Target, the IrrE N-terminal-like domain-containing protein from Acidimicrobiales (possibly one domain of it): MIDRQRSEVYAAELAAFDGTDLEVVRPLGDVVTLIHTVVAGEWWPGPTVTAVAMRADARSSCARTVPGGVEVRLATPQATWATAAHELAHALAGVDAGHDALYRRAMLDVVEVVTNTATGARRGLLHVEQLAGAYRAAGLDVADRTWPRPDAGGPIAL

Starting binder, a nanobody: EVQLLESGGGEVQPGGSLRLSCAASGFTFSKSPLSWYRQAPGKQREWVSTILYNGTTVYAESVKGRFTISRDNAKNTLYLQMSSLRAEDTAVYYCAKPNVGPDKNYYDDLSYWGQGTLVTVKP

In silico complex, binder last:
Amino acid sequence: MIDRQRSEVYAAELAAFDGTDLEVVRPLGDVVTLIHTVVAGEWWPGPTVTAVAMRADARSSCARTVPGGVEVRLATPQATWATAAHELAHALAGVDAGHDALYRRAMLDVVEVVTNTATGARRGLLHVEQLAGAYRAAGLDVADRTWPRPDAGGPIAL
Amino acid sequence: EVQLLESGGGEVQPGGSLRLSCAASGFTFSKSPLSWYRQAPGKQREWVSTILYNGTTVYAESVKGRFTISRDNAKNTLYLQMSSLRAEDTAVYYCAKPNVGPDKNYYDDLSYWGQGTLVTVKP
Repeated sequence: MIDRQRSEVYAAELAAFDGTDLEVVRPLGDVVTLIHTVVAGEWWPGPTVTAVAMRADARSSCARTVPGGVEVRLATPQATWATAAHELAHALAGVDAGHDALYRRAMLDVVEVVTNTATGARRGLLHVEQLAGAYRAAGLDVADRTWPRPDAGGPIAL
Repeated sequence: EVQLLESGGGEVQPGGSLRLSCAASGFTFSKSPLSWYRQAPGKQREWVSTILYNGTTVYAESVKGRFTISRDNAKNTLYLQMSSLRAEDTAVYYCAKPNVGPDKNYYDDLSYWGQGTLVTVKP
């Protein structure tokens, strides 16, 4: 399998987030708003991102490279903060990186920013610690950052 | 309390235009994102468009190029300018305040919705 750590990463993310506010299904427009707010925020070091709705019958979300940036396509049953973070992490790490150590670094940072942005409060570090623990328990290493750490400016009022 | 009141719905011919308004109160309007949704008979409510506090606009694919979301911070009013209307645009249109960011109500994890305004595009 080209992305040989995909199943292990998904299992770790589920272990970290199941039963939390990150997995609550929300109105799709709220998740679209969240993605665009993060990308417009002071921290976001990645490419331009546009979020769109998948067709009504779609069951999975994805990120794809398009002219000018990355398009995140959201399926309604997956309209959650965790999905927003997952797809933004792909945008930040590079869509072709799969679920490698750079993706896992991106996911940790994006989960912090997504949570803080969505809640308007500094609540993301608990989720980061749970996910980092889950990655560690699964033997999944995390790359060093090639971008500024999220806590440099912190989320504030929209 | 957050209040959202839509107006401007009505009947229109195919290819016609209509402007919806949403009068808002009970929050810091200029610092909040705002959205439009619609619900056709027998269908789930679908997202139409969002405008961020900084003026960034995002549209559902089905309305891109035909609808324009805008806001007037002096009047606390959100607008949806609709043009090139089609039969499939017939729906009740709702103004919404997404439950995202610092104005989030920690005791009530719900987006706020207006009561809706009906748009009918005649066959």

The site centred on the target helix running from Leu28 to Ala40, with Arg26 and Pro27 just before it and a second patch around Ala118 and Thr119. The nanobody met the helix with its framework and all three CDRs, and CDR3 also reached the second patch. Numbering is sequential along each chain rather than by an antibody scheme. All structures and binding changes came from computation, with nothing measured at the bench.

Step 1 was P98V in CDR3, where the proline rested against target Asp30 and Thr33. The replacement was computed to be unfavorable, and the variant could not be placed reliably. Proline restricts the backbone, so valine may have loosened the base of the loop.

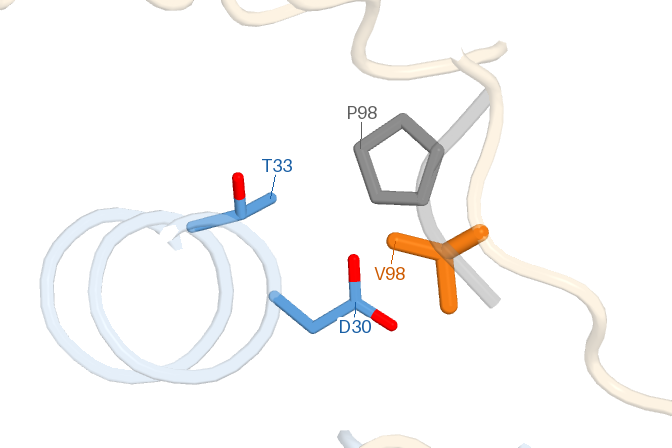
P98V overlaid on the earlier pose by target Asp30 and Thr33, with the old side chain gray, the new one orange and target residues blue. Each close-up shows one of several predicted models, with close polar atoms joined by dashes; only those that persist from model to model count as bonds in the text.

Step 2, V100S, changed a CDR3 valine lying against target Asp30 and Leu34. It underperformed the start in silico and gave no dependable pose. A small polar serine would probably cover the target leucine poorly.

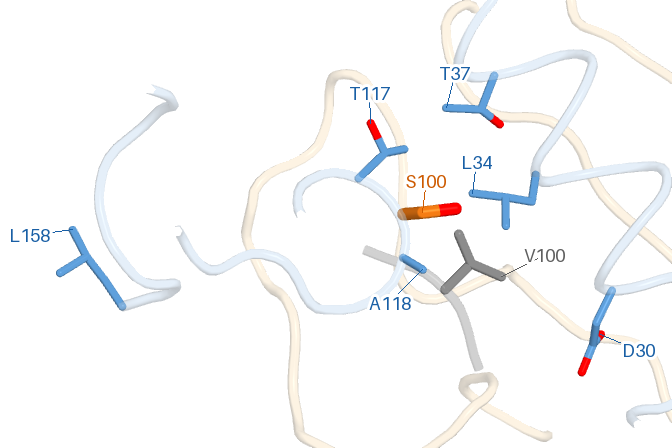
V100S near target Asp30, Leu34 and Ala118.

In step 3, D109Y replaced a CDR3 aspartate that only grazed target Arg26. The modelled interface deteriorated, leaving the tyrosine's position uncertain. Losing a negative charge near the arginine may have mattered, as may the added bulk.

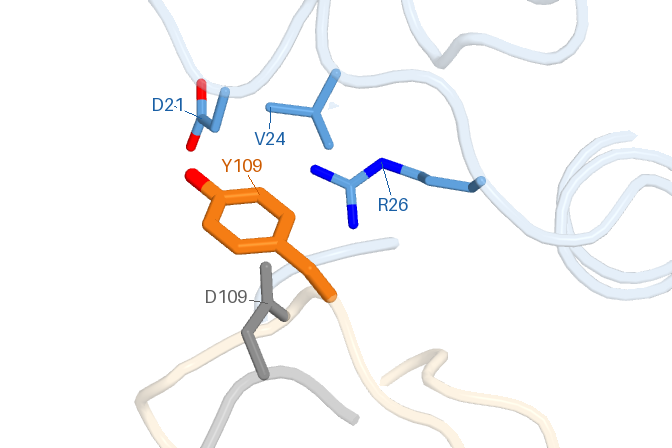
D109Y with target Asp21, Val24 and Arg26.

Step 4, P33R+D109S, changed that aspartate along with the CDR1 proline that sat on target Thr33. The pair was predicted to destabilize the complex. No trustworthy pose emerged, and the cost could not be divided between the replacements.

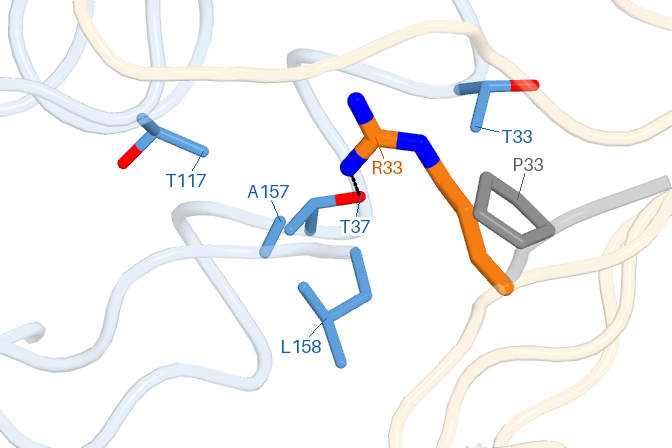
P33R beside target Thr33, Thr37 and Leu158.

Step 5 made V58H in CDR2, where valine touched target Val32 and His36. It was computed to be unfavorable, so the start remained the running best. The variant's placement was unresolved, but a larger, more polar ring plausibly suited this contact less than a compact aliphatic group.

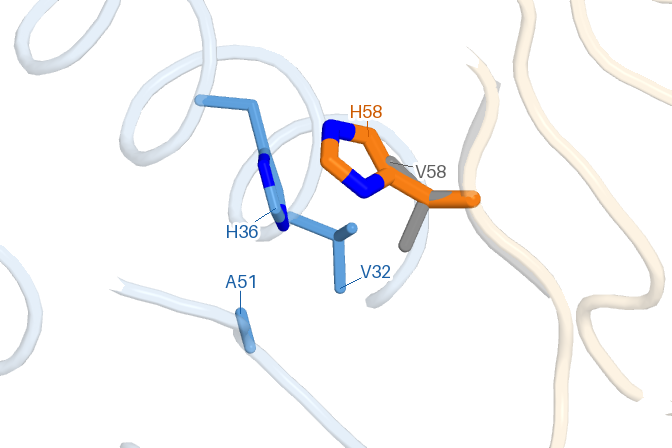
V58H overlaid on the earlier pose by target Val32, His36 and Ala51.

Step 6 was S111T, at a CDR3 serine hydrogen-bonded to target Asp30. The modelled interface improved, and this became the running best. Threonine kept the bond; elsewhere, binder Val100 gained contact with target Thr33, while binder Tyr106 lost its packing against target Thr119. The added methyl group may have helped orient the hydroxyl toward the carboxylate.

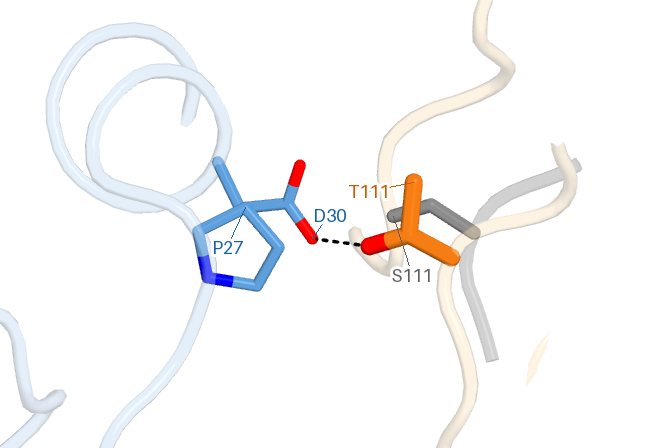
S111T with target Pro27 and Asp30.

Step 7, L52I, altered a CDR2 leucine lying across target Thr33 and His36. It outperformed the running best in silico and was carried forward. Isoleucine touched only His36 of that pair, and binder Thr50 gained a hydrogen bond to target Thr33. Branching closer to the backbone perhaps let CDR2 settle better against the helix.

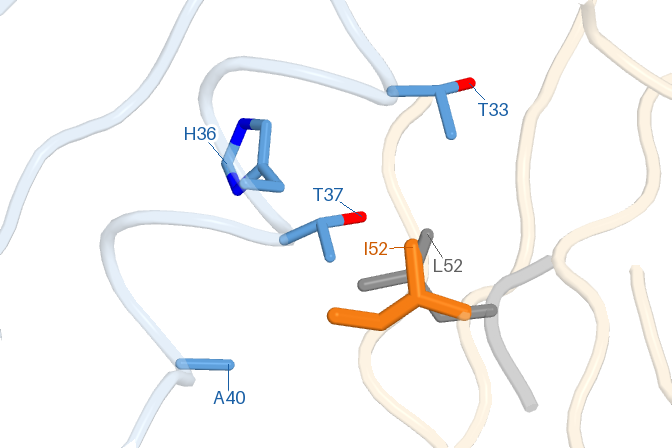
L52I along target Thr33, His36, Thr37 and Ala40.

In step 8, P102N replaced a CDR3 proline that, in the running best, touched target Ala157. It was predicted to stabilize the complex and was kept. Asparagine lay against target Leu158, and binder Thr111 picked up contact with target Pro27. With no new hydrogen bond in evidence, a freer loop backbone was one possible explanation.

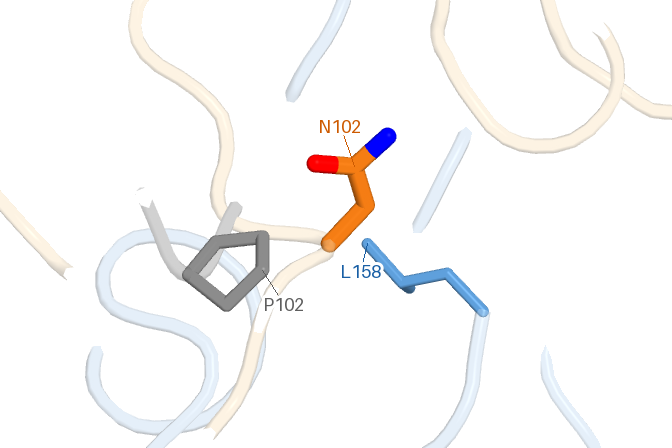
P102N near target Leu158, with the earlier binder overlaid on the new pose.

Step 9, T111N, exchanged the threonine that now touched target Pro27 and hydrogen-bonded to target Asp30. The modelled interface deteriorated sharply, and no reliable pose remained. Asparagine can also donate hydrogen bonds, but its longer reach and lack of a methyl group probably fitted this spot badly.

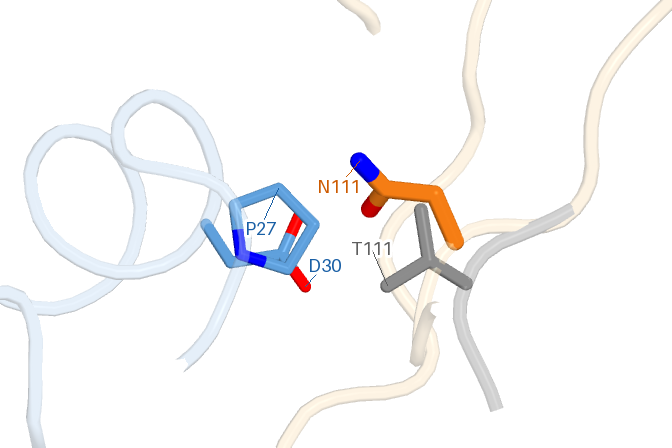
T111N overlaid on the earlier pose by target Pro27 and Asp30.

Step 10 was Y53I, at a CDR2 tyrosine in contact with target Leu158. The replacement was computed to be roughly neutral, and tyrosine stayed. Isoleucine made no consistent contact with the target, suggesting that the ring's contact had contributed little.

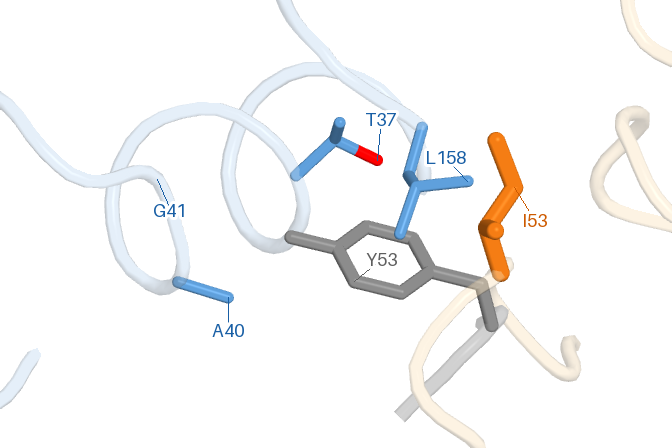
Y53I with target Thr37, Ala40, Gly41 and Leu158.

Step 11 combined V100L+N102S in CDR3. The valine had been touching target Thr33, Leu34 and Thr37, and the asparagine target Leu158. The pair outperformed the running best in silico, and both were carried forward. Leu100 retained target Thr33 and reached target Trp81 and Ala118, while Ser102 merely brushed target Gly120.

Around them, binder Tyr106 gained a hydrogen bond to the backbone of target Thr119, and binder Lys104 came near the like-charged target Arg26. The binder lost Thr50's hydrogen bond and Pro98's packing to target Thr33, along with Asn99's backbone bond to target Asp30. Leucine's longer nonpolar reach may have outweighed these losses, though neither replacement was tested alone.

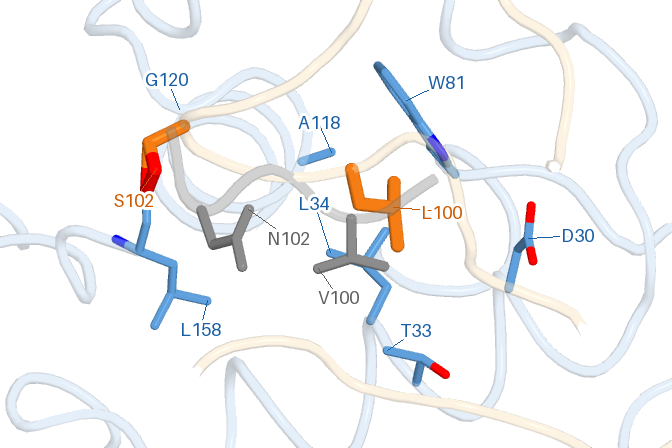
V100L+N102S among target Thr33, Leu34, Trp81, Ala118, Gly120 and Leu158.

Step 12 made D109S, at an aspartate that by now formed a salt bridge with target Arg26. It was predicted to destabilize the complex greatly. Serine still touched the arginine but could not pair with its charge. Among other shifts, binder Tyr106 lost its bond to target Thr119, and binder Asp103 gained a salt bridge with target Arg123. That new pairing apparently did not compensate, and a need for negative charge at binder position 109 would also fit steps 3 and 4.

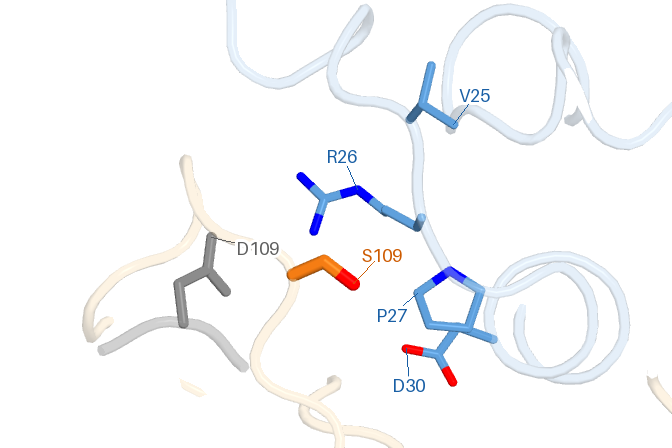
D109S near target Arg26 and Pro27, with the earlier binder overlaid on the new pose.

Step 13, T111S, put serine back where threonine touched target Pro27 and bonded to target Asp30. The variant underperformed by a wide margin in silico. The hydrogen bond survived, but the proline contact did not. In the binder, Tyr37 gained bonds to target Asp30, Pro98 lost contact with that residue, and Trp47 came away from target Leu28 and Ala53. Threonine's methyl group thus seemed to help seat the wider binding face.

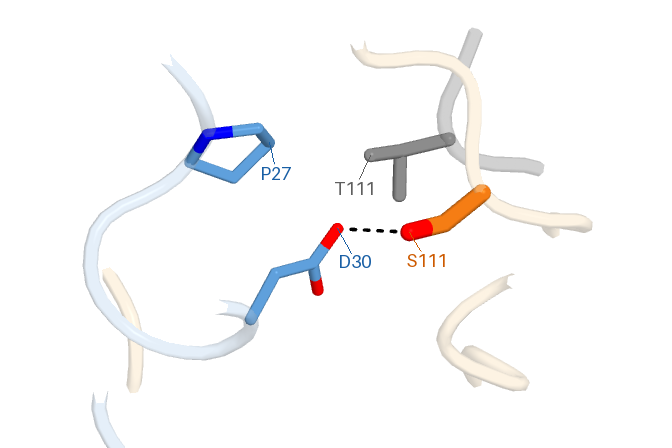
T111S with target Pro27 and Asp30.

Step 14 was P98E, at the proline resting on target Asp30. It was computed to be strongly unfavorable, with no credible placement of the binder. Glutamate would bring a negative charge beside the aspartate and, like valine earlier, remove the ring that probably shaped the loop.

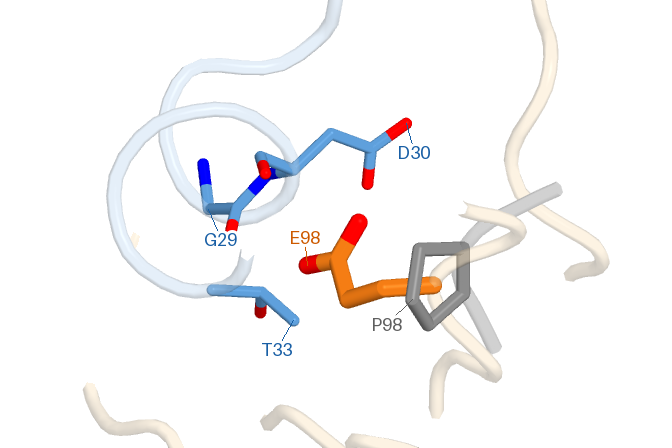
P98E overlaid on the earlier pose by target Gly29, Asp30 and Thr33.

In step 15, T50N changed a CDR2 threonine set against target Thr33. The modelled interface deteriorated markedly, and the new contacts could not be established. A longer, more polar amide may have been hard to accommodate so close to the helix.

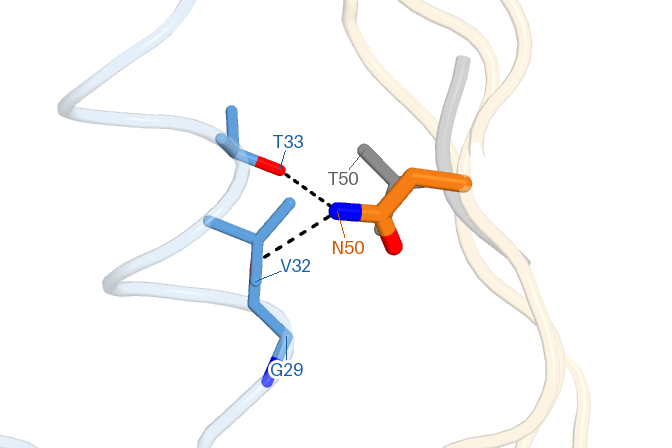
T50N facing target Gly29, Val32 and Thr33.

Step 16, I52L+T111S, restored two starting residues. The isoleucine had been touching target Thr33 and His36, and the threonine target Pro27 and Asp30. Together they were predicted to destabilize the complex severely, and the pose was indeterminate. This agreed with steps 6 and 7, although T111S alone had been so costly that leucine's share was unclear.

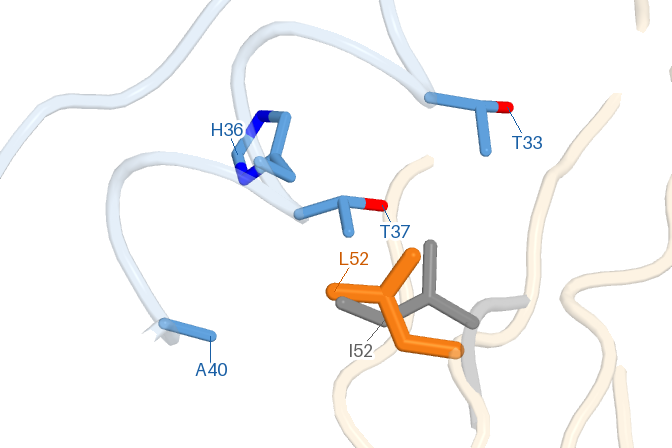
I52L along target Thr33, His36, Thr37 and Ala40.

The overall best was the design from step 11, which carried L52I+V100L+P102S+S111T relative to the start and far outperformed it in silico, with a confidently predicted interface: EVQLLESGGGEVQPGGSLRLSCAASGFTFSKSPLSWYRQAPGKQREWVSTIIYNGTTVYAESVKGRFTISRDNAKNTLYLQMSSLRAEDTAVYYCAKPNLGSDKNYYDDLTYWGQGTLVTVKP

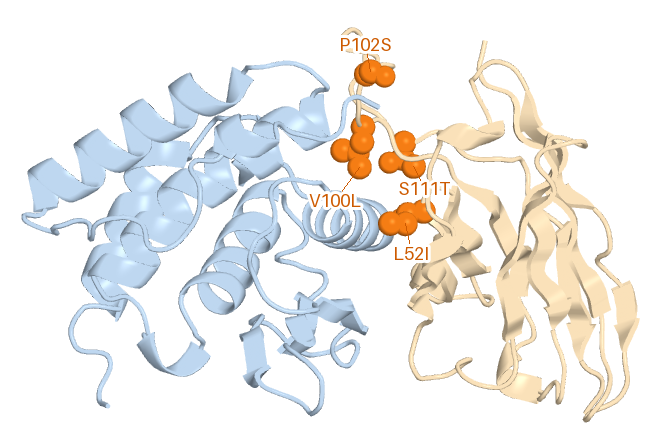
The whole final complex, with the target pale blue, the binder pale orange and the side chains that differ from the start as orange spheres.

Against this target, the predictions favored compact, mostly nonpolar binder side chains along the helix: Thr50, Ile52 and Val58 over target Val32, Thr33 and His36, with Pro98 beside target Asp30. Binder Leu100, favored together with Ser102, extended that cover to target Trp81 and Ala118. The framework aromatics Tyr37, Trp47 and Trp113 covered the start of the helix and target Pro27, though they were never varied.

Among polar contacts, the predictions favored an acidic residue at binder position 109 to pair with target Arg26, and threonine at 111, offering a hydroxyl to target Asp30 while packing against target Pro27. Binder position 53 tolerated isoleucine. The models argued against giving up the proline at 98 or the charge at 109, and against asparagine at 50, histidine at 58, serine at 100, and either serine or asparagine at 111.